Student: The target is a DUF469 family protein from Akkermansiaceae: MKKRLRKKYRVGEFKELCFEFSFDYKGDVAAPECEQFLHAFVEECIEANGLDCEGNITDDSCNIIAKAVDPTQTSEAQRQAVKSWLEARSDVELKSFGELQDAWYASC

The starting antibody Fv, numbered sequentially along each chain, is: VH: QVQLLQSGAELVRPGASVTLSCKASGYPHIFTQFHWVKQTPVRGLDWIGAFSLGNDEAASNQKVKGRAILTADKSSSTAYMELRSLTSEDSAVYYCTRSLLSIILDVWGTGTTVTVSS VL: DVLMTQTPLSLPVSLGGQASISCRSSQSLVSSRGNNYLEWYLQKPGQSPKLLIYKGSNRFSGVPDRFSGSGSGTDFTLKISRVETEDLGVYYCFQSLQLPFTFGGGTKLEIK

Predicted structure:
Amino acid sequence: MKKRLRKKYRVGEFKELCFEFSFDYKGDVAAPECEQFLHAFVEECIEANGLDCEGNITDDSCNIIAKAVDPTQTSEAQRQAVKSWLEARSDVELKSFGELQDAWYASC
Amino acid sequence: QVQLLQSGAELVRPGASVTLSCKASGYPHIFTQFHWVKQTPVRGLDWIGAFSLGNDEAASNQKVKGRAILTADKSSSTAYMELRSLTSEDSAVYYCTRSLLSIILDVWGTGTTVTVSS
Amino acid sequence: DVLMTQTPLSLPVSLGGQASISCRSSQSLVSSRGNNYLEWYLQKPGQSPKLLIYKGSNRFSGVPDRFSGSGSGTDFTLKISRVETEDLGVYYCFQSLQLPFTFGGGTKLEIK
Repeated sequence: MKKRLRKKYRVGEFKELCFEFSFDYKGDVAAPECEQFLHAFVEECIEANGLDCEGNITDDSCNIIAKAVDPTQTSEAQRQAVKSWLEARSDVELKSFGELQDAWYASC
Repeated sequence: QVQLLQSGAELVRPGASVTLSCKASGYPHIFTQFHWVKQTPVRGLDWIGAFSLGNDEAASNQKVKGRAILTADKSSSTAYMELRSLTSEDSAVYYCTRSLLSIILDVWGTGTTVTVSS
Repeated sequence: DVLMTQTPLSLPVSLGGQASISCRSSQSLVSSRGNNYLEWYLQKPGQSPKLLIYKGSNRFSGVPDRFSGSGSGTDFTLKISRVETEDLGVYYCFQSLQLPFTFGGGTKLEIK
């Protein structure tokens, strides 16, 4: 398939990838540490690894979709970095952690 | 510390629309939920609705049934509420407030007074 | 909608006295995880509301320990010991379990 068609149909090197995960925050949701955790999550876990994220966060569950700033570059290394960061936190219980998936057919 | 800066007082005619704004400052979080709360002397505080930056979703009280349009602009950290088809019952102080992980309204704006002339 | 009923509507107290405010919901405010989704707010004259108590009984940062929340399910109480002039205003309970979120009608605390 020619490069132009691969770009148009978002396949091959132009396929966009994301990964989904969910966790519970185990700290006090109204303490300053909660807002500090959320800033650390965004800055250290997501942005420092070249990612963007969106999702629905509540005190019952946090459901996140992440992808690279250029989603054609979302990598297994980035996915593993996020997983490792979450697993290292004492104030997080990781509930599920998904594989790289096609961003056009996922909840992304 | 996040602060919420609300737009100024509004004097409007029945049947018109008004848009209220609420700008978050002091490093607002990308998962901020903006809430709007109406206050009158008779009814006290009434929750109107919310807009969640994290997934760009809005929810609103059925009492405003399609008259309240809730939006936000992530780049300016500003939430908006458009109220349509105003009546004298809409004359009130409208607060903007925020929540993060739990629906705990820990930061409040100073309120915007809306007066609908009868 | 979850109806939130506060009593009393007006509560005169003496300085240094005690106050007790009741909030009753038409439905249980206990989540599947066992948390009470009930908050207390204070609006002092001329000010915006401020958070006092979250999840039924937890004091928000900076709130004096003379404020205490108790109760579970459908019945909640805010108690204020050693009432001071800075405690005057209108107290609201708020449920955050079920949309639309709802406030109680308010209780005005005033000096006799």

Tutor: All structures and changes in binding here are computed predictions, unconfirmed by measurement.

Student: What does H:Arg98Tyr + L:Tyr54Gly do?

Tutor: H:Arg98, in CDR-H3, forms a salt bridge with the target's Glu35. L:Tyr54, in the framework, hydrogen-bonds to target Asp28 and rests against Ala30. The variant is predicted to be strongly deleterious. Neither replacement keeps a steady contact, probably because tyrosine lacks the charge and glycine the reach. We keep the starting design.

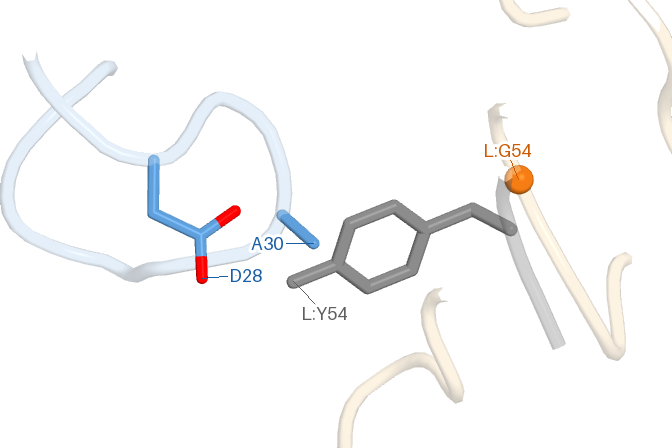
L:Tyr54Gly near target Asp28 and Ala30, with the old side chain gray, the new one orange and target residues blue. Only one of the repeated predictions is pictured each time, with dashes for its possible hydrogen bonds; the text follows the consensus of the predictions, so the two can differ.

Student: How about H:Ser102Phe?

Tutor: This CDR-H3 serine touches target Val29 and hydrogen-bonds to Asp59. The mutation is predicted to be beneficial. The ring lies against target Val29 and Asp60, while L:Ser32 picks up a bond to Asp59. Broader packing may outweigh the lost hydrogen bonds, including those from H:His29 to the target backbone. This becomes the working design.

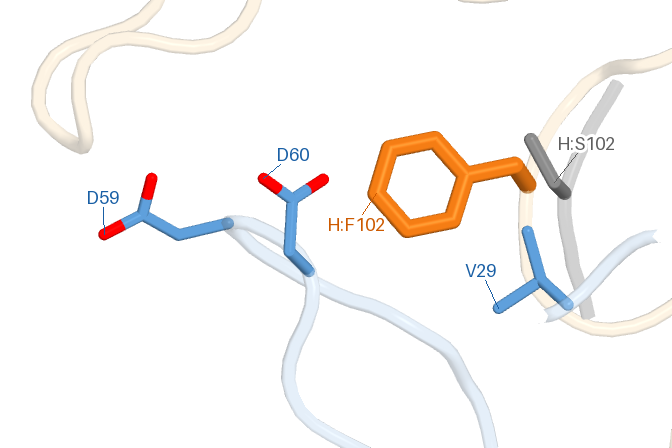
H:Ser102Phe beside target Val29, Asp59 and Asp60.

Student: What happens with H:Gly54Pro + L:Arg33Tyr?

Tutor: H:Gly54, in CDR-H2, bonds backbone to backbone with target Gly55. L:Arg33, in CDR-L1, pairs with target Asp24 and hydrogen-bonds to Asp59 and Ser61. The pair is predicted to be severely deleterious, and no reliable binding arrangement emerges. Proline restricts the backbone and has no amide hydrogen, while tyrosine cannot form the salt bridge. Either could be responsible.

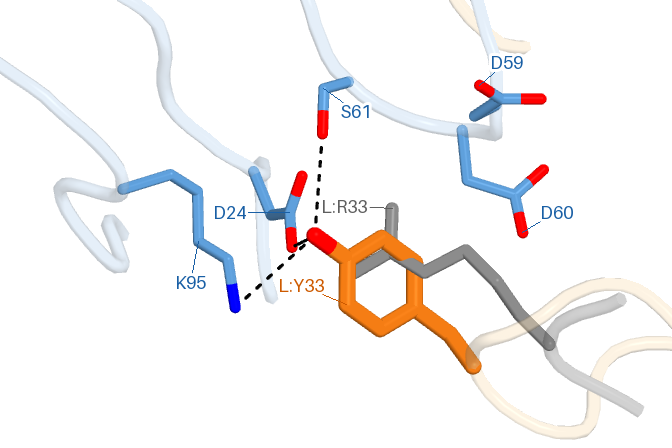
L:Arg33Tyr with target Asp24, Asp59, Asp60, Ser61 and Lys95.

Student: And H:Phe31Leu + L:Arg33Leu?

Tutor: Besides that same arginine, this replaces a CDR-H1 ring nestled among target Leu38, Phe41, Cys62 and Ile64. The variant is predicted to be highly deleterious, with the complex too uncertain to interpret. Leucine may underfill the hydrophobic patch, and it cannot replace arginine's charge. The two effects cannot be separated.

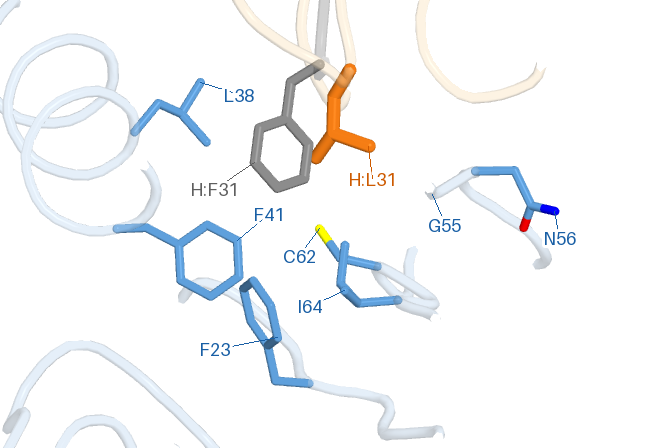
H:Phe31Leu among target Phe23, Leu38, Phe41, Cys62 and Ile64.

Student: Where does H:His29Asn + L:Leu99Asp lead?

Tutor: H:His29, in CDR-H1, leans on Leu38 and His39 of the target helix. L:Leu99, in CDR-L3, has no steady contact. Together the mutations are predicted to be neutral. The asparagine only grazes the helix and the aspartate stays unengaged, though CDR-L1 gains hydrogen bonds to target Asp59. The histidine seems dispensable, but the working design stays unchanged.

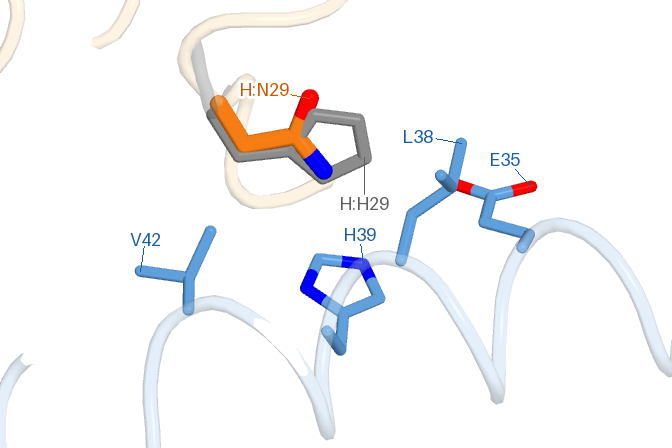
H:His29Asn near target Glu35, Leu38, His39 and Val42.

Student: What about H:Phe102Ile + L:Ser32Thr?

Tutor: H:Phe102 covers target Val29 and Asp60, and L:Ser32 bonds to Asp59. This combination is predicted to be markedly deleterious. Isoleucine touches only Val29, threonine loses the bond, and H:Phe31 slips away from target Leu38 and Cys62. Both replacements branch close to the backbone, which might fit poorly here.

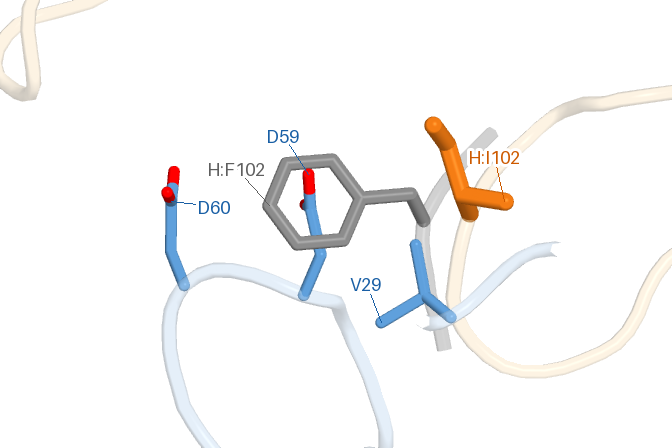
H:Phe102Ile beside target Val29, Asp59 and Asp60.

Student: Does H:Ile103Leu matter?

Tutor: This CDR-H3 isoleucine makes no lasting contact with the target. The swap is predicted to be deleterious. Leucine makes none either, but H:Leu101 loses touch with target Leu38. An effect on loop shape is possible, though the contacts leave the cause unclear.

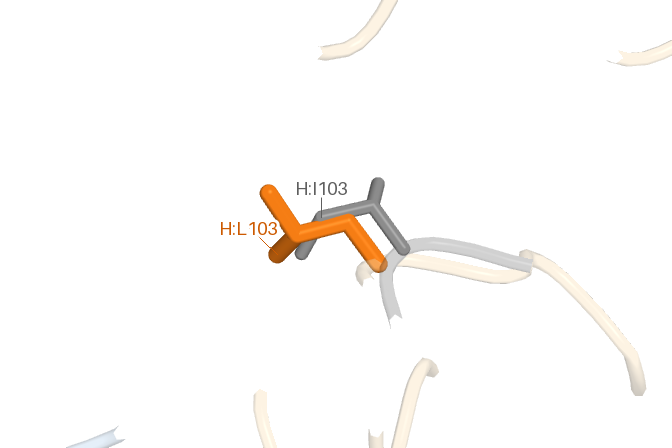
H:Ile103Leu, with no target residue close enough to draw.

Student: What does H:Leu101Trp change?

Tutor: H:Leu101 reaches from CDR-H3 into a hydrophobic cluster of target Tyr25, Val29, Cys34, Leu38, Ile57 and Cys62. Tryptophan there is predicted to be strongly deleterious. It keeps most of those neighbors and trades Cys34 for Phe23, so lost contact hardly explains the result. The bulky ring may simply fit badly.

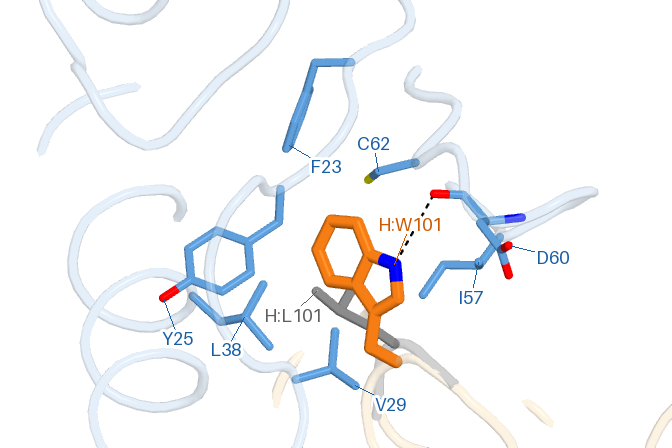
H:Leu101Trp among target Phe23, Tyr25, Val29, Leu38, Ile57 and Cys62.

Student: How does H:His29Asn + L:Tyr37Lys fare?

Tutor: H:His29 still rests on target Leu38 and His39, while L:Tyr37, in CDR-L1, hydrogen-bonds to Asp60. The variant is predicted to be beneficial. Asparagine again just brushes the helix, and lysine forms a salt bridge with Asp60. Positive charge plausibly suits this acidic loop, although the lysine never appears as a lone mutation. Both enter the working design.

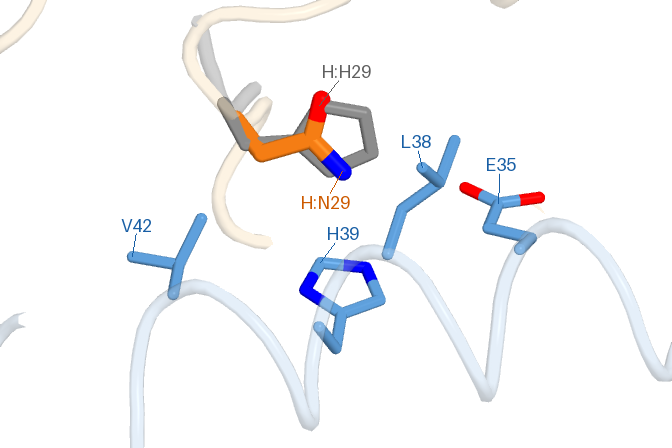
H:His29Asn alongside target Glu35, Leu38, His39 and Val42.

Student: And H:Ile30Asp + H:Phe31Trp?

Tutor: In CDR-H1, H:Ile30 touches target Cys53, and H:Phe31 sits against Leu38, Phe41, Cys62 and Ile64. These mutations are predicted to be very deleterious. The aspartate lands near target Glu47, and the tryptophan spreads toward Cys53, Glu54 and Gly55 while leaving Cys62. Charge repulsion, an oversized ring or both could account for it.

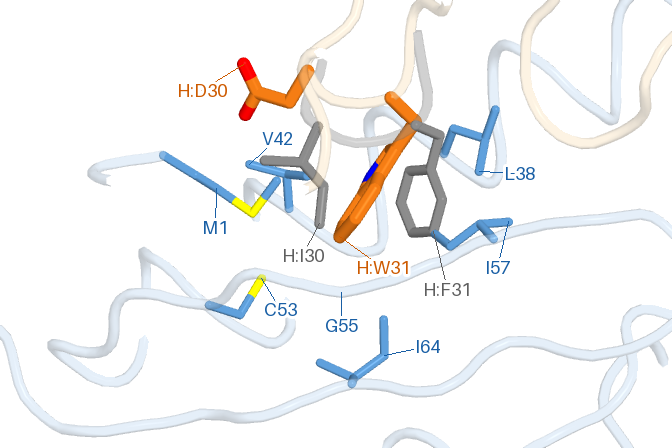
H:Ile30Asp + H:Phe31Trp near target Leu38, Val42, Cys53, Gly55, Ile57 and Ile64.

Student: What comes of H:Ile103Leu + H:Ile104Phe?

Tutor: H:Ile103 has no steady contact, and its neighbor H:Ile104 only skims target Val29. The pair is predicted to be beneficial. Both new side chains settle against Val29, H:Phe102 leaves it, and H:Phe31 gains target Phe23 and Val42. Since H:Ile103Leu alone was unfavorable in an earlier background, the gain probably needs the phenylalanine, perhaps through repacking of the loop. Both are carried forward.

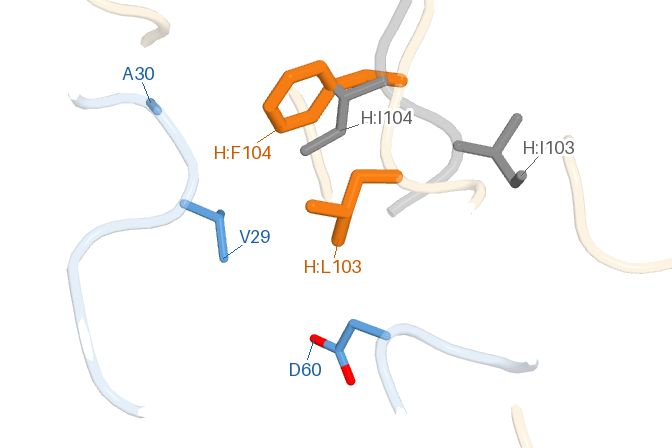
H:Ile103Leu + H:Ile104Phe near target Val29, Ala30 and Asp60.

Student: What about L:Ser31Gly?

Tutor: This CDR-L1 serine hydrogen-bonds to target Asp59. Removing its side chain is predicted to be neutral. The bond disappears, so it probably contributes little, as is common where water competes for polar groups. The working design keeps serine.

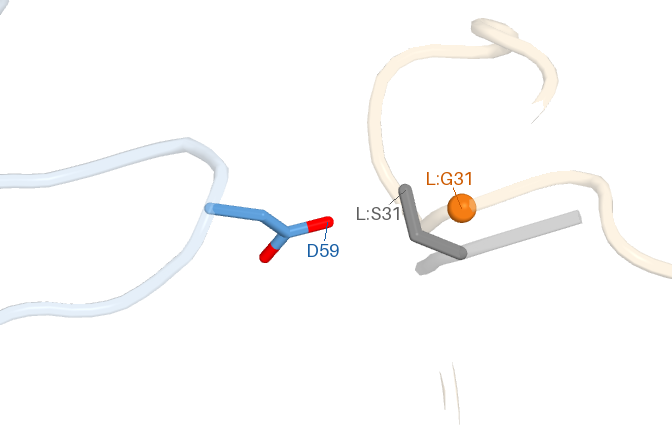
L:Ser31Gly beside target Asp59.

Student: How does H:Leu100Asn turn out?

Tutor: H:Leu100, in CDR-H3, lies against Glu35 and Leu38 on the target helix. The mutation is predicted to be sharply deleterious. Asparagine retains only Leu38 and the antibody shifts, breaking the bond from H:Gly54 to target Gly55 and drawing H:Phe31 off Phe23 and Ile57. A nonpolar side chain here likely helps seat the whole interface.

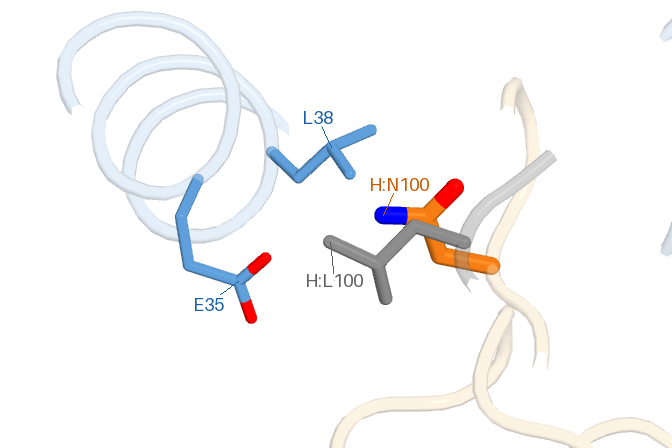
H:Leu100Asn against target Glu35 and Leu38.

Student: And L:Ser61Asn?

Tutor: This CDR-L2 serine makes only glancing contact with target Ala30. The change is predicted to be neutral. Asparagine brushes target Ala30 and Pro32, probably too lightly to matter, and L:Ser32 gains a bond to Asp60. It is not adopted.

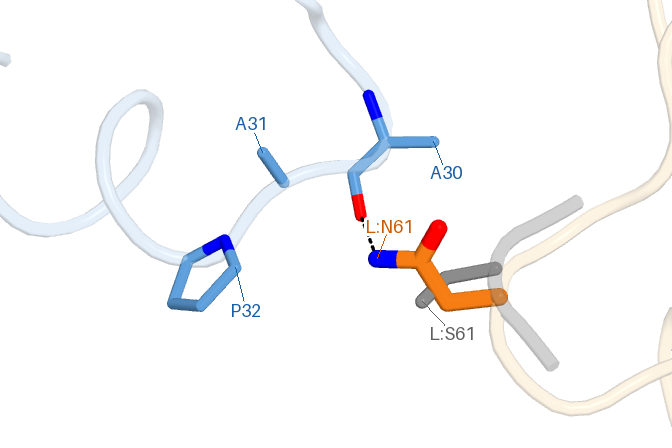
L:Ser61Asn near target Ala30, Ala31 and Pro32.

Student: What does H:Phe102Asn do?

Tutor: In the working design, H:Phe102 now rests on target Ile57. Asparagine is predicted to be neutral. It hydrogen-bonds to the Ile57 backbone, which may offset the lost packing. With H:Leu103 and H:Phe104 covering target Val29, the ring may also matter less than before. Phenylalanine stays.

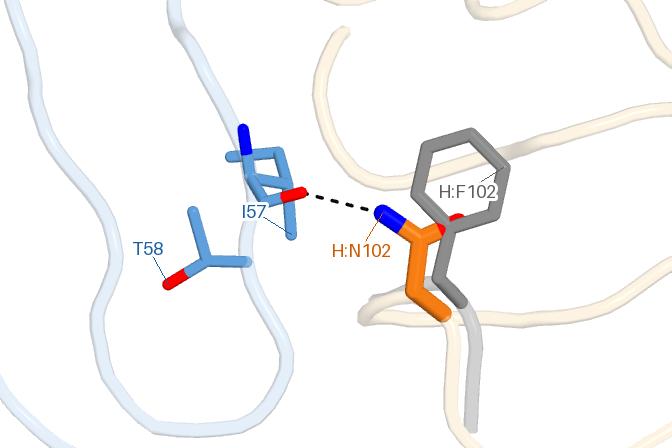
H:Phe102Asn beside target Ile57 and Thr58.

Student: Which design is best overall?

Tutor: The one carrying H:His29Asn + H:Ser102Phe + H:Ile103Leu + H:Ile104Phe + L:Tyr37Lys, which is predicted to bind far better than the start: VH: QVQLLQSGAELVRPGASVTLSCKASGYPNIFTQFHWVKQTPVRGLDWIGAFSLGNDEAASNQKVKGRAILTADKSSSTAYMELRSLTSEDSAVYYCTRSLLFLFLDVWGTGTTVTVSS VL: DVLMTQTPLSLPVSLGGQASISCRSSQSLVSSRGNNKLEWYLQKPGQSPKLLIYKGSNRFSGVPDRFSGSGSGTDFTLKISRVETEDLGVYYCFQSLQLPFTFGGGTKLEIK

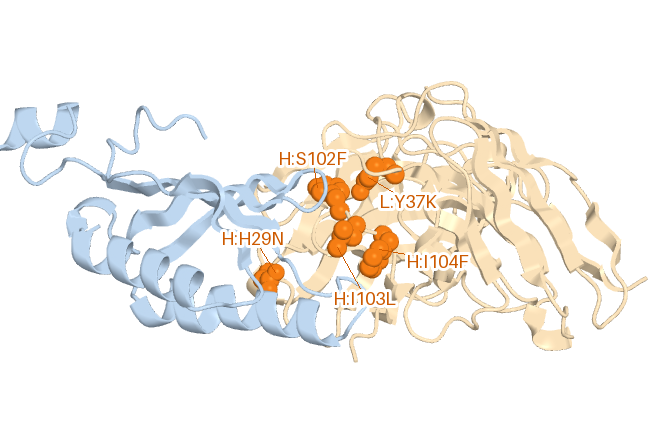
The final complex, with the target pale blue, the binder pale orange and mutated side chains as orange spheres.

Student: So what does this target want from a binder?

Tutor: The predictions favor well-fitted hydrophobic side chains against its helix and strands: phenylalanine at H:31, among target Phe23, Leu38, Phe41, Val42, Ile57, Cys62 and Ile64, and leucines at H:100 and H:101. They also favor H:Leu103 and H:Phe104 together over target Val29, with either phenylalanine or asparagine then serving at H:102.

Around that core, they favor H:Arg98 facing target Glu35, L:Arg33 facing Asp24, H:Gly54 against Gly55 and L:Tyr54 beside Ala30, although these were only changed in pairs. Lysine at L:37 also appears to suit the acidic loop, though its salt bridge is not evident in the final model. H:29, L:31 and L:61 look more tolerant.

The predictions argue against tryptophan at H:101, asparagine at H:100 and H:Ile103Leu on its own. Less certainly, they discourage resizing H:Phe31, placing an acid at H:30 or removing the arginines that meet the target's acidic residues.